The target was Ubiquitin-related modifier 1.

Target sequence: MTELNITLQFSGGMELLFDKQIEIKTSIPSEINGVKTTMKELIEFVKDKHLKERPELFVDGDTVRPGILVLINDADWELEGELEYEVAEGDKIVFISTLHGG

Starting nanobody, numbered sequentially along the chain: EVQLLESGGGEVQPGGSLRLSCAASGFTFSDDLMSWYRQAPGKQREWVSYITPIGETGYAESVKGRFTISRDNAKNTLYLQMSSLRAEDTAVYYCAKPNSDGRGYPGPLRRYVWGQGTLVTVKP

Structure prediction before any mutation:
């Protein structure tokens, strides 16, 4: 199947959950089980393949934990369809944690 | 109660500069990521910049090199220094913080707490 090459970036302390990696270049299938890969599938993929610890600090159900800012190609994902955004070749997905210190 | 109050907007000539401020209260400002967004008439609100508690920053490509986000944690204030302003920068500018507890806050993006906005007009 077609693979999508994407860039994942982590900031605001989120990188600590990913072995201090601030950027991961990876690939994901364009379809998973006959369904086009959206941010819903991408978040699960990131959790399953790259997250090193403490999944409760990254995910809440099918989505990211409240307080995580998600940018898709420099746009807030809430403006791009959130979980329903269809991932595209070359996409840059940034996860930024806002829950330090507290 | 979380409150964010933007100021510093106004009219400016192309190529000019403005400094926006956002006074914050009701939360531990130094612990939170802060962001600027803007909304031109008839358009969707768009992300402009973020700054983390430790000073990491990011910018939308359309403003990179012209805008600088900063924060003064002692004064609970977020800033946006805008330079080389263009007509397309005309918008209401909002400061925002993520809603970390999932609590409902007013605003078009429910995951954020928003200020009232300050209008920046760059004359054609």
């Amino acid at each position: 199947m077609t693979e999508l090459n994407i860039t994942l970036q982590f900031s605001g302390g989120m990188e600590l959950l990913f072995d201090k990696q601030i950027e991961i270049k990876t690939s994901i299938p364009s379809e998973i089980n006959g369904v086009k890969t959206t941010m819903k599938e991408l978040i699960e993929f990131v959790k399953d393949k790259h997250l090193k610890e403490r999944p409760e600090l990254f995910v809440d159900g099918d989505t990211v934990r409240p307080g995580i800012l998600v940018l898709i190609n420099d746009a807030d994902w809430e403006l791009e369809g959130e979980l329903e955004y269809e991932v595209a070749e070359g996409d840059k997905i940034v996860f930024i944690s806002t829950l330090h210190g507290g | 109660e979380v409150q964010l109050l933007e100021s510093g907007g106004g009219e400016v000539q192309p190529g000019g500069s403005l400094r926006l401020s956002c006074a914050a209260s009701g939360f531990t400002f130094s612990d939170d990521l802060m962001s600027w967004y803007r909304q031109a008439p008839g358009k969707q609100r768009e992300w402009v910049s973020y700054i983390t508690p430790i000073g990491e920053t990011g910018y939308a490509e359309s403003v990179k090199g012209r805008f600088t986000i900063s924060r003064d944690n002692a004064k609970n204030t977020l800033y946006l220094q805008m330079s080389s302003l263009r007509a397309e920068d005309t918008a209401v500018y909002y400061c925002a913080k993520p809603n970390s507890d999932g609590r409902g806050y007013p605003g078009p993006l429910r995951r954020y707490v928003w200020g009232q906005g300050t209008l920046v007009t760059v004359k054609p």

All structures and binding outcomes here were computed predictions, and none was measured in an experiment.

The first design made two replacements in the binder's CDR2, Y50L and E56Q. Y50 had rested against target I96, while E56 had hydrogen-bonded to target S11 and the G12 backbone, near the like-charged E15. The variant underperformed the starting design in silico. It could not be placed reliably on the target, so there were no contacts to show which replacement was responsible.

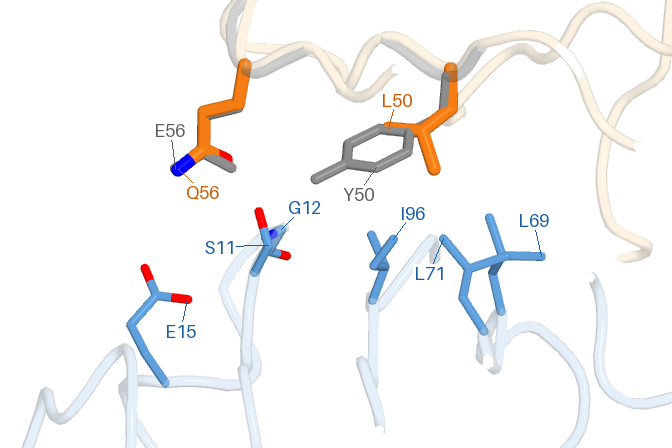
Y50L and E56Q are laid onto the earlier design's pose, with old side chains gray, new ones orange and target S11, G12, E15, L69, L71 and I96 blue. Dashes in these pictures mark polar contacts in a single prediction; some don't hold up in repeat predictions, and the text doesn't count them.

The next design, also made from the start, combined D31Q and S35K in CDR1 with Y59L in CDR2. D31 had grazed target T98 and H100, S35 had grazed target L69, and Y59 had no lasting contact. It was a poorer predicted binder. Its placement was uncertain, though a lysine beside the hydrophobic L69 may have been unfavorable.

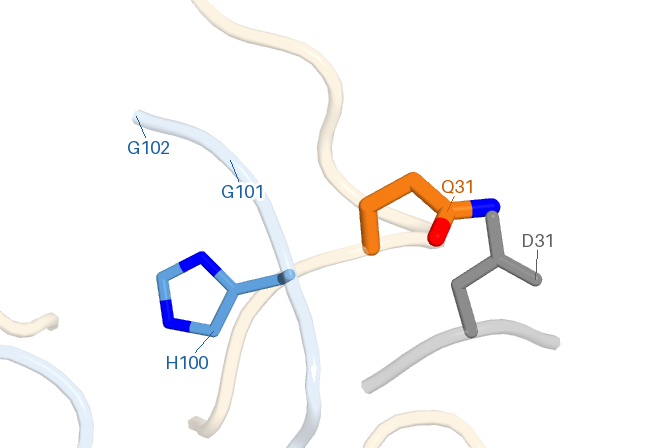
D31Q is shown with target H100, G101 and G102.

D32A shortened a CDR1 aspartate that had only brushed target T98. This design outperformed the start in silico and became the best design so far. Alanine brushed T98 just as lightly, so the contacts did not explain the gain. Shedding a negative charge may have helped against an acidic target.

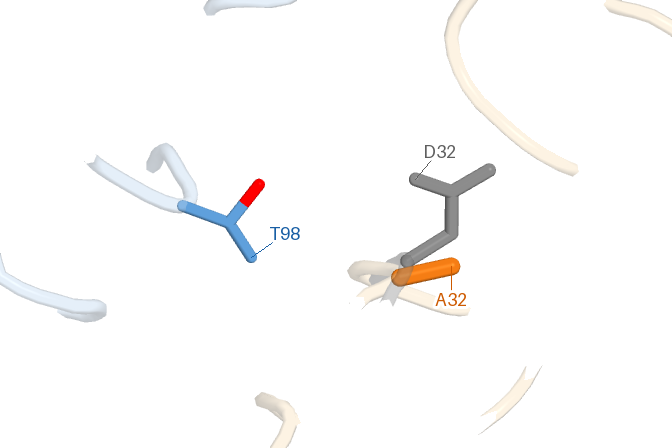
D32A is shown with target T98.

With A32 in place, Y112H altered a CDR3 tyrosine that had lain against target L69 and D76 and hydrogen-bonded to D76. The result was a better predicted binder, and H112 was carried forward. Histidine kept the hydrogen bond and gave up the packing, which suggested that a smaller polar ring suited this spot.

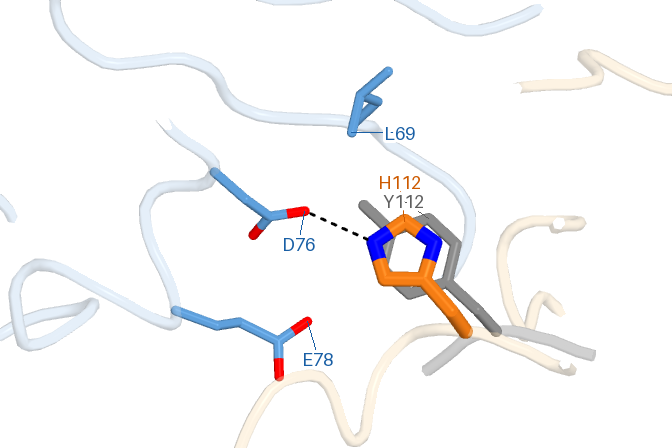
Y112H appears beside target L69, D76 and E78.

H112E then exchanged that histidine, the hydrogen-bond partner of target D76, for glutamate. The design underperformed the best design so far by a wide margin in silico. E112 put a negative charge close to that of D76, and trading a hydrogen bond for repulsion was the likely cause.

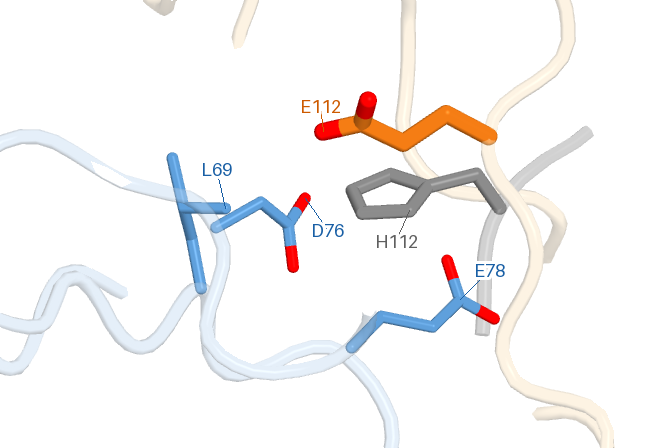
H112E appears beside target L69, D76 and E78.

Another design paired E56L with H112R. Binder E56 had hydrogen-bonded to the backbone of target G12, and H112 to target D76. It was a far poorer predicted binder. R112 lay against D76 and formed a salt bridge with it, but L56 hardly reached G12, and binder L33 lost its packing against target L69. The missing hydrogen bond at 56 or the length of arginine could have been responsible. Either way, a new salt bridge did not guarantee a gain.

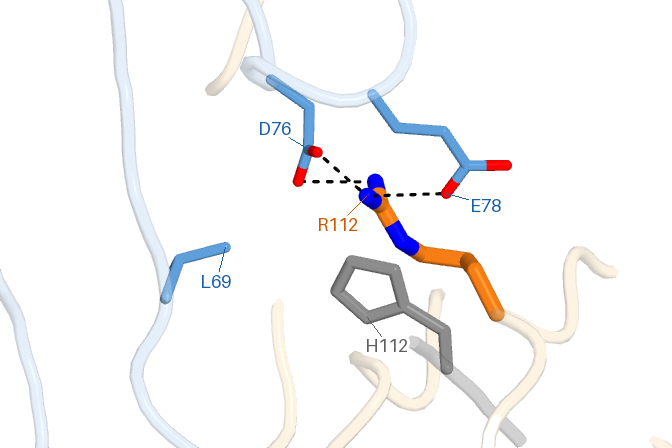
H112R is drawn with target L69, D76 and E78.

E56R was tried together with the CDR3 replacements S100N and R111F. E56 had bonded to the target G12 backbone, and S100 had skimmed target P66 and G67. R111 had hydrogen-bonded to target T63, met E78 through packing and a backbone hydrogen bond, and formed a salt bridge with E82. The design underperformed severely in silico. No dependable binding arrangement emerged, but removing an arginine from an acidic patch was a plausible contributor.

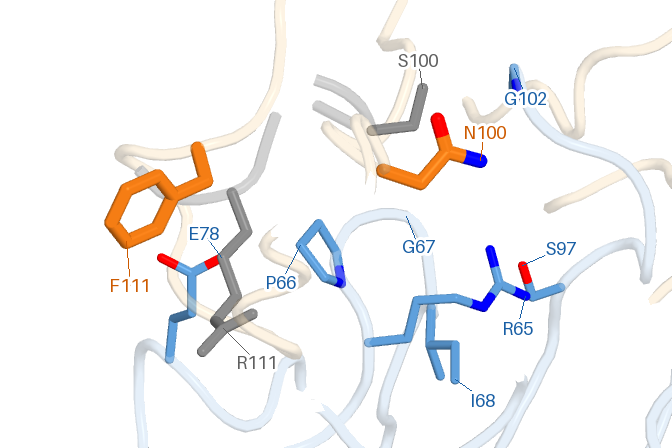
R111F and S100N are laid onto the earlier design's pose, with target R65, P66, G67, I68, E78, S97 and G102.

L109K and R111N both changed CDR3. L109 had nestled against target D76 and L79 and made a backbone hydrogen bond to E78, while R111 had engaged target T63, E78 and E82. The pair gave a much poorer predicted binder. K109 only grazed E82, and N111 had no persistent contact. The loop had apparently lost both its hydrophobic and its electrostatic hold on this region.

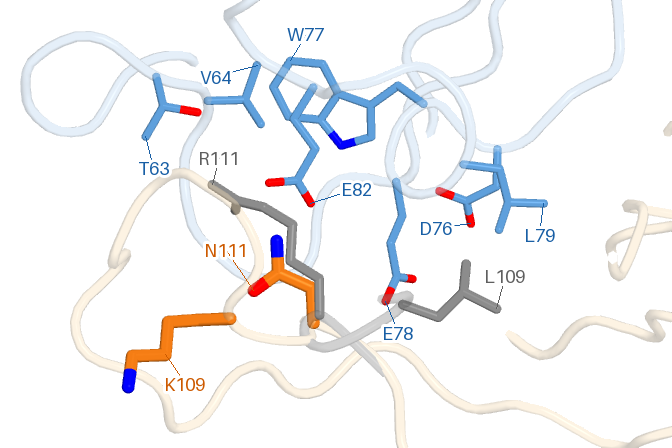
R111N and L109K are shown with target T63, V64, D76, W77, E78, L79 and E82.

E56Y and R111Q replaced the glutamate bonded to target G12 and the arginine facing target T63, E78 and E82. In silico, this design greatly underperformed the best design so far. Its position on the target was unresolved. Glutamine could not supply arginine's charge, and tyrosine may have been too bulky near G12, but the two effects could not be separated.

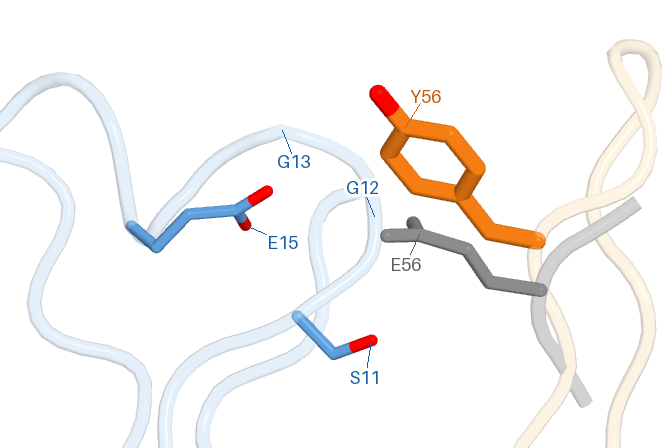
E56Y is shown with target S11, G12, G13 and E15.

R111K changed only that arginine, the partner of target T63, E78 and E82. The design was a poorer predicted binder. Lysine made just glancing contact with E78, and binder R110 lost its backbone hydrogen bond to the same residue. Positive charge alone therefore seemed insufficient, and arginine's broad, hydrogen-bonding guanidinium group probably helped to seat the loop.

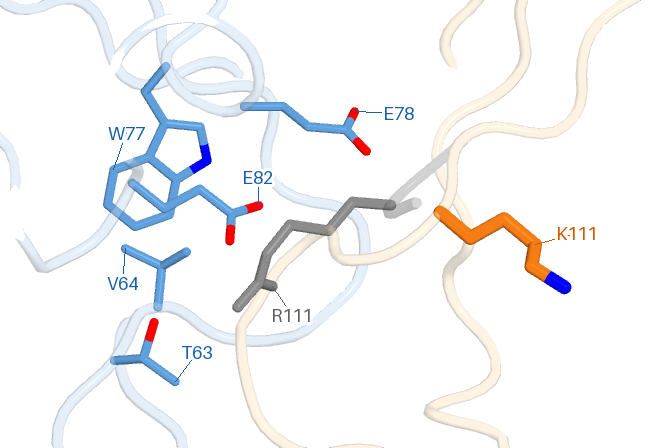
R111K appears with target T63, V64, W77, E78 and E82.

P53M in CDR2 and P98F in CDR3 replaced prolines that had rested against target T98 and G67, respectively. This design outperformed the best design so far in silico, and both replacements were kept. M53 contacted target T98 and L99, while F98 spread across target G67, I68 and L69. Elsewhere, binder Y50 gained packing against target S11, binder A60 did so against target D74, and binder S100 formed a backbone-to-backbone hydrogen bond with target G67. Binder Y37 lost its packing against target D76, and R111 its salt bridge with target E82. Broader hydrophobic coverage probably outweighed those losses, although neither replacement could be credited alone.

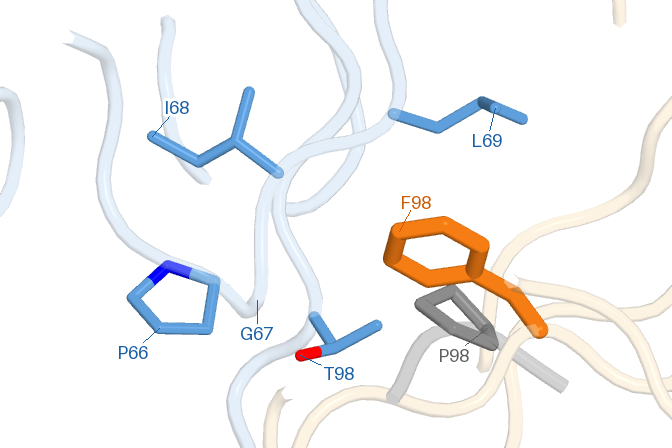
P98F is drawn with target P66, G67, I68, L69 and T98.

R110G removed the side chain of a CDR3 residue that had made a backbone hydrogen bond to target E78. Predicted binding was about the same, and R110 stayed. Glycine preserved the bond, which evidently needed no side chain at this position.

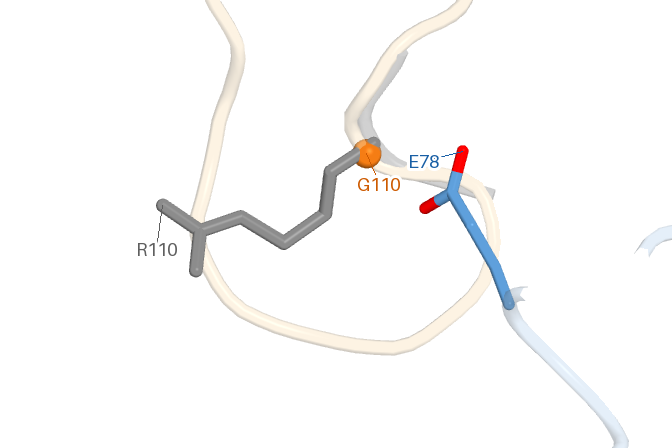
R110G is shown with target E78.

R110K placed lysine at the same backbone contact with target E78. The design performed on a par with the best design so far in silico and was not adopted. The hydrogen bond persisted, and binder L109 gained packing against E78 without clear benefit. Position 110 again seemed to contribute mainly through its backbone.

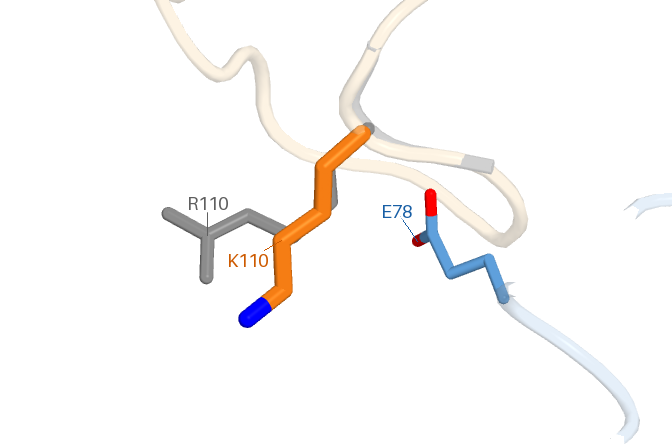
R110K is shown with target E78.

The next design combined M53G and I54G in CDR2 with G104R in CDR3. M53 had lain against target T98 and L99, whereas I54 and G104 had no lasting contacts. It was a better predicted binder and became the best design so far. R104 formed salt bridges with target E78 and E82, G53 brushed target G101 and G102, and G54 stayed clear. Binder Y50 lost packing against target L71, E56 a hydrogen bond to target S11, and R111 packing against target P66. The new charge pairing was an attractive explanation, but the glycines may also have helped by relaxing CDR2.

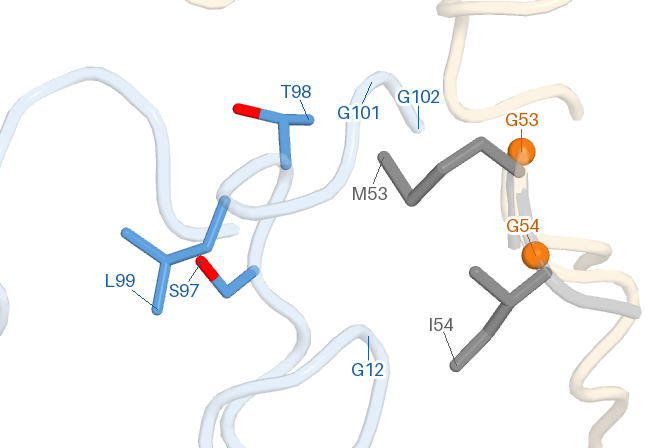
M53G and I54G appear with target G12, S97, T98, L99, G101 and G102.

On this background, L109K alone replaced the leucine that had rested against target D76 and L79. The design underperformed in silico. K109 found no stable partner, binder R104 lost its salt bridge with target E82, and binder R110 lost its backbone bond to target E78. Despite the acidic surroundings, this position seemed to need a nonpolar side chain that also steadied nearby contacts.

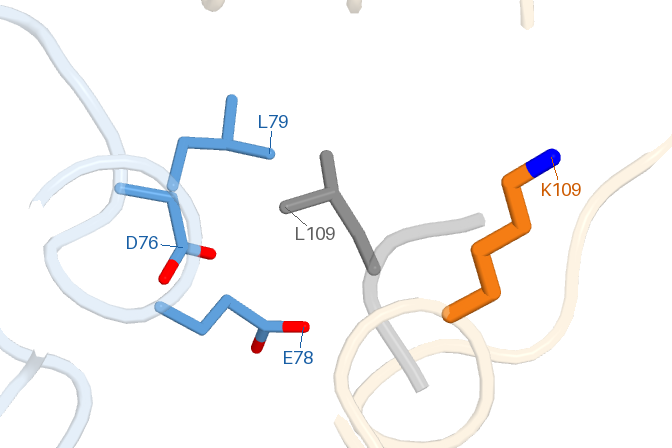
L109K is drawn with target D76, E78 and L79.

L109Y put an aromatic ring in place of the same leucine, against target D76 and L79. The outcome was a poorer predicted binder. Tyrosine retained that packing and added a backbone hydrogen bond to target E78, so the contacts did not account for the decline. Leucine's more compact shape may simply have fitted better.

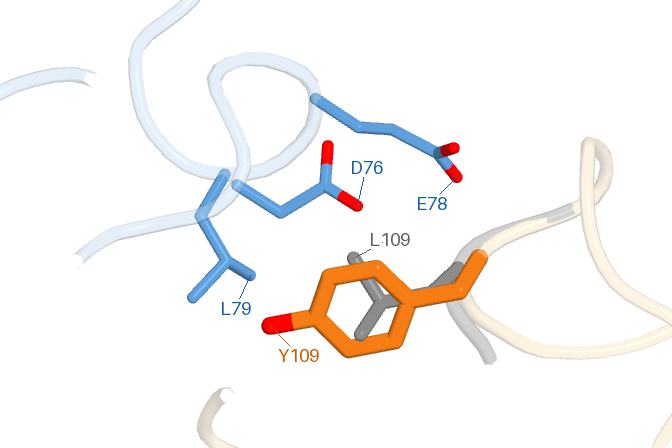
L109Y is drawn with target D76, E78 and L79.

D31S in CDR1 was combined with N99Y and H112M in CDR3. D31 had no regular contact, N99 had grazed target P66, and H112 by now only brushed target L69 and D76. This design underperformed the best design so far in silico. S31 made a backbone-to-backbone hydrogen bond with target G102, Y99 still grazed P66, and M112 settled against L69. These added contacts left the result unexplained, though losing a polar side chain near D76 was one possibility.

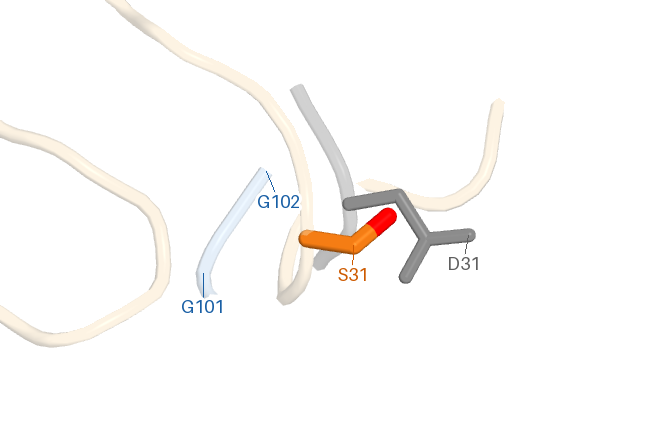
D31S appears beside target G101 and G102.

E56N was paired with R110K. E56 had hydrogen-bonded to the target G12 backbone, close to the like-charged E15, and R110 had made its backbone bond to target E78. The design was a comparable predicted binder and was not carried forward. Both bonds survived, and K110 also leaned against E78. Asparagine removed the like-charge pairing without evident gain, suggesting that repulsion from E15 had cost little.

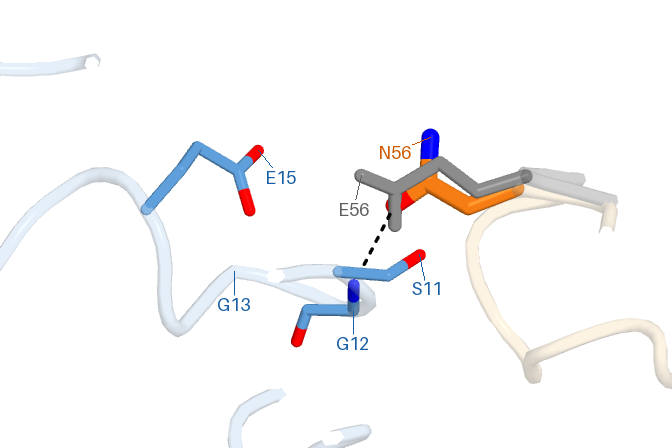
E56N appears beside target S11, G12, G13 and E15.

F98L reduced the CDR3 side chain that had covered target G67, I68, L69 and T98. In silico the design was roughly level with the best design so far, so F98 remained. Leucine still covered G67, I68 and L69, although binder S100 lost its backbone bond to target G67 and its packing against target T98. Hydrophobic bulk appeared to matter more here than aromaticity.

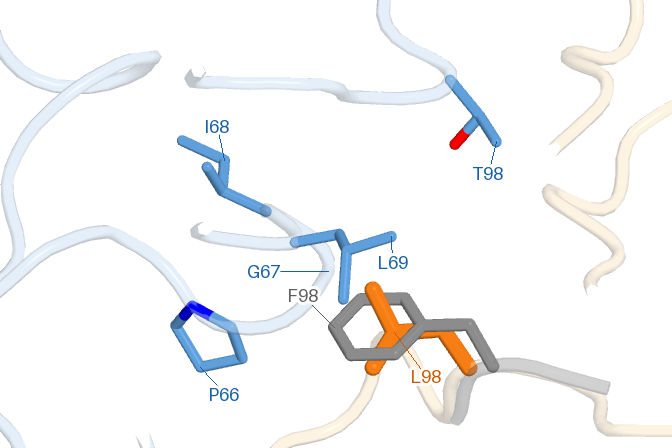
F98L is shown with target P66, G67, I68, L69 and T98.

The best design overall was the one that introduced M53G, I54G and G104R. It differed from the start by D32A, P53G, I54G, P98F, G104R and Y112H, and it was a far better predicted binder, with a confidently modelled interface.

Its sequence was: EVQLLESGGGEVQPGGSLRLSCAASGFTFSDALMSWYRQAPGKQREWVSYITGGGETGYAESVKGRFTISRDNAKNTLYLQMSSLRAEDTAVYYCAKFNSDGRRYPGPLRRHVWGQGTLVTVKP

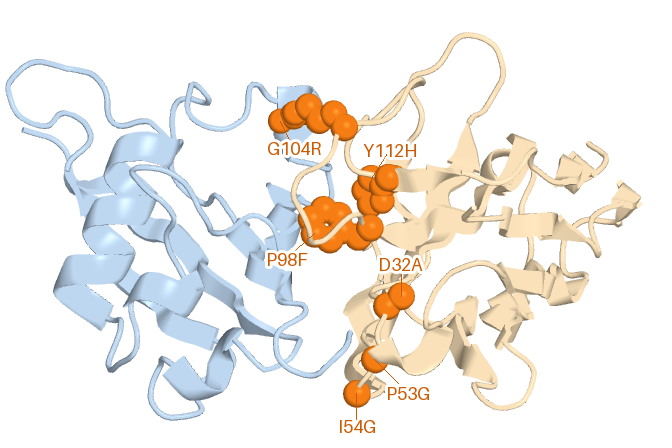
The whole final complex shows the target in pale blue and the binder in pale orange, with side chains that differ from the start as orange spheres.

Taken together, the predictions favored a binder that covered the target's hydrophobic strand residues with nonpolar or aromatic side chains. Binder L33 lay against target L69, I96 and T98, W47 against target L71 and D74, and Y50 against target S11 and I96. At binder position 98, either phenylalanine or leucine served to cover target G67 through L69.

Around the target's acidic D76, E78 and E82, the predictions favored specific side chains over positive charge in general. In the binder, these were arginine rather than lysine at 111, leucine rather than lysine or tyrosine at 109, and histidine rather than tyrosine at 112, with Y37 supplying a hydrogen bond to target D76. Arginine at 104 was favored together with glycines at 53 and 54, and alanine was preferred to aspartate at 32. Position 56 appeared to suit a polar residue able to bond to the target G12 backbone, such as glutamate or asparagine, while 110 tolerated glycine and lysine.

The choices to avoid, by these predictions, were an acidic residue at binder position 112, the loss of L109 or R111, and, less certainly, leucine or a bulky side chain at 56.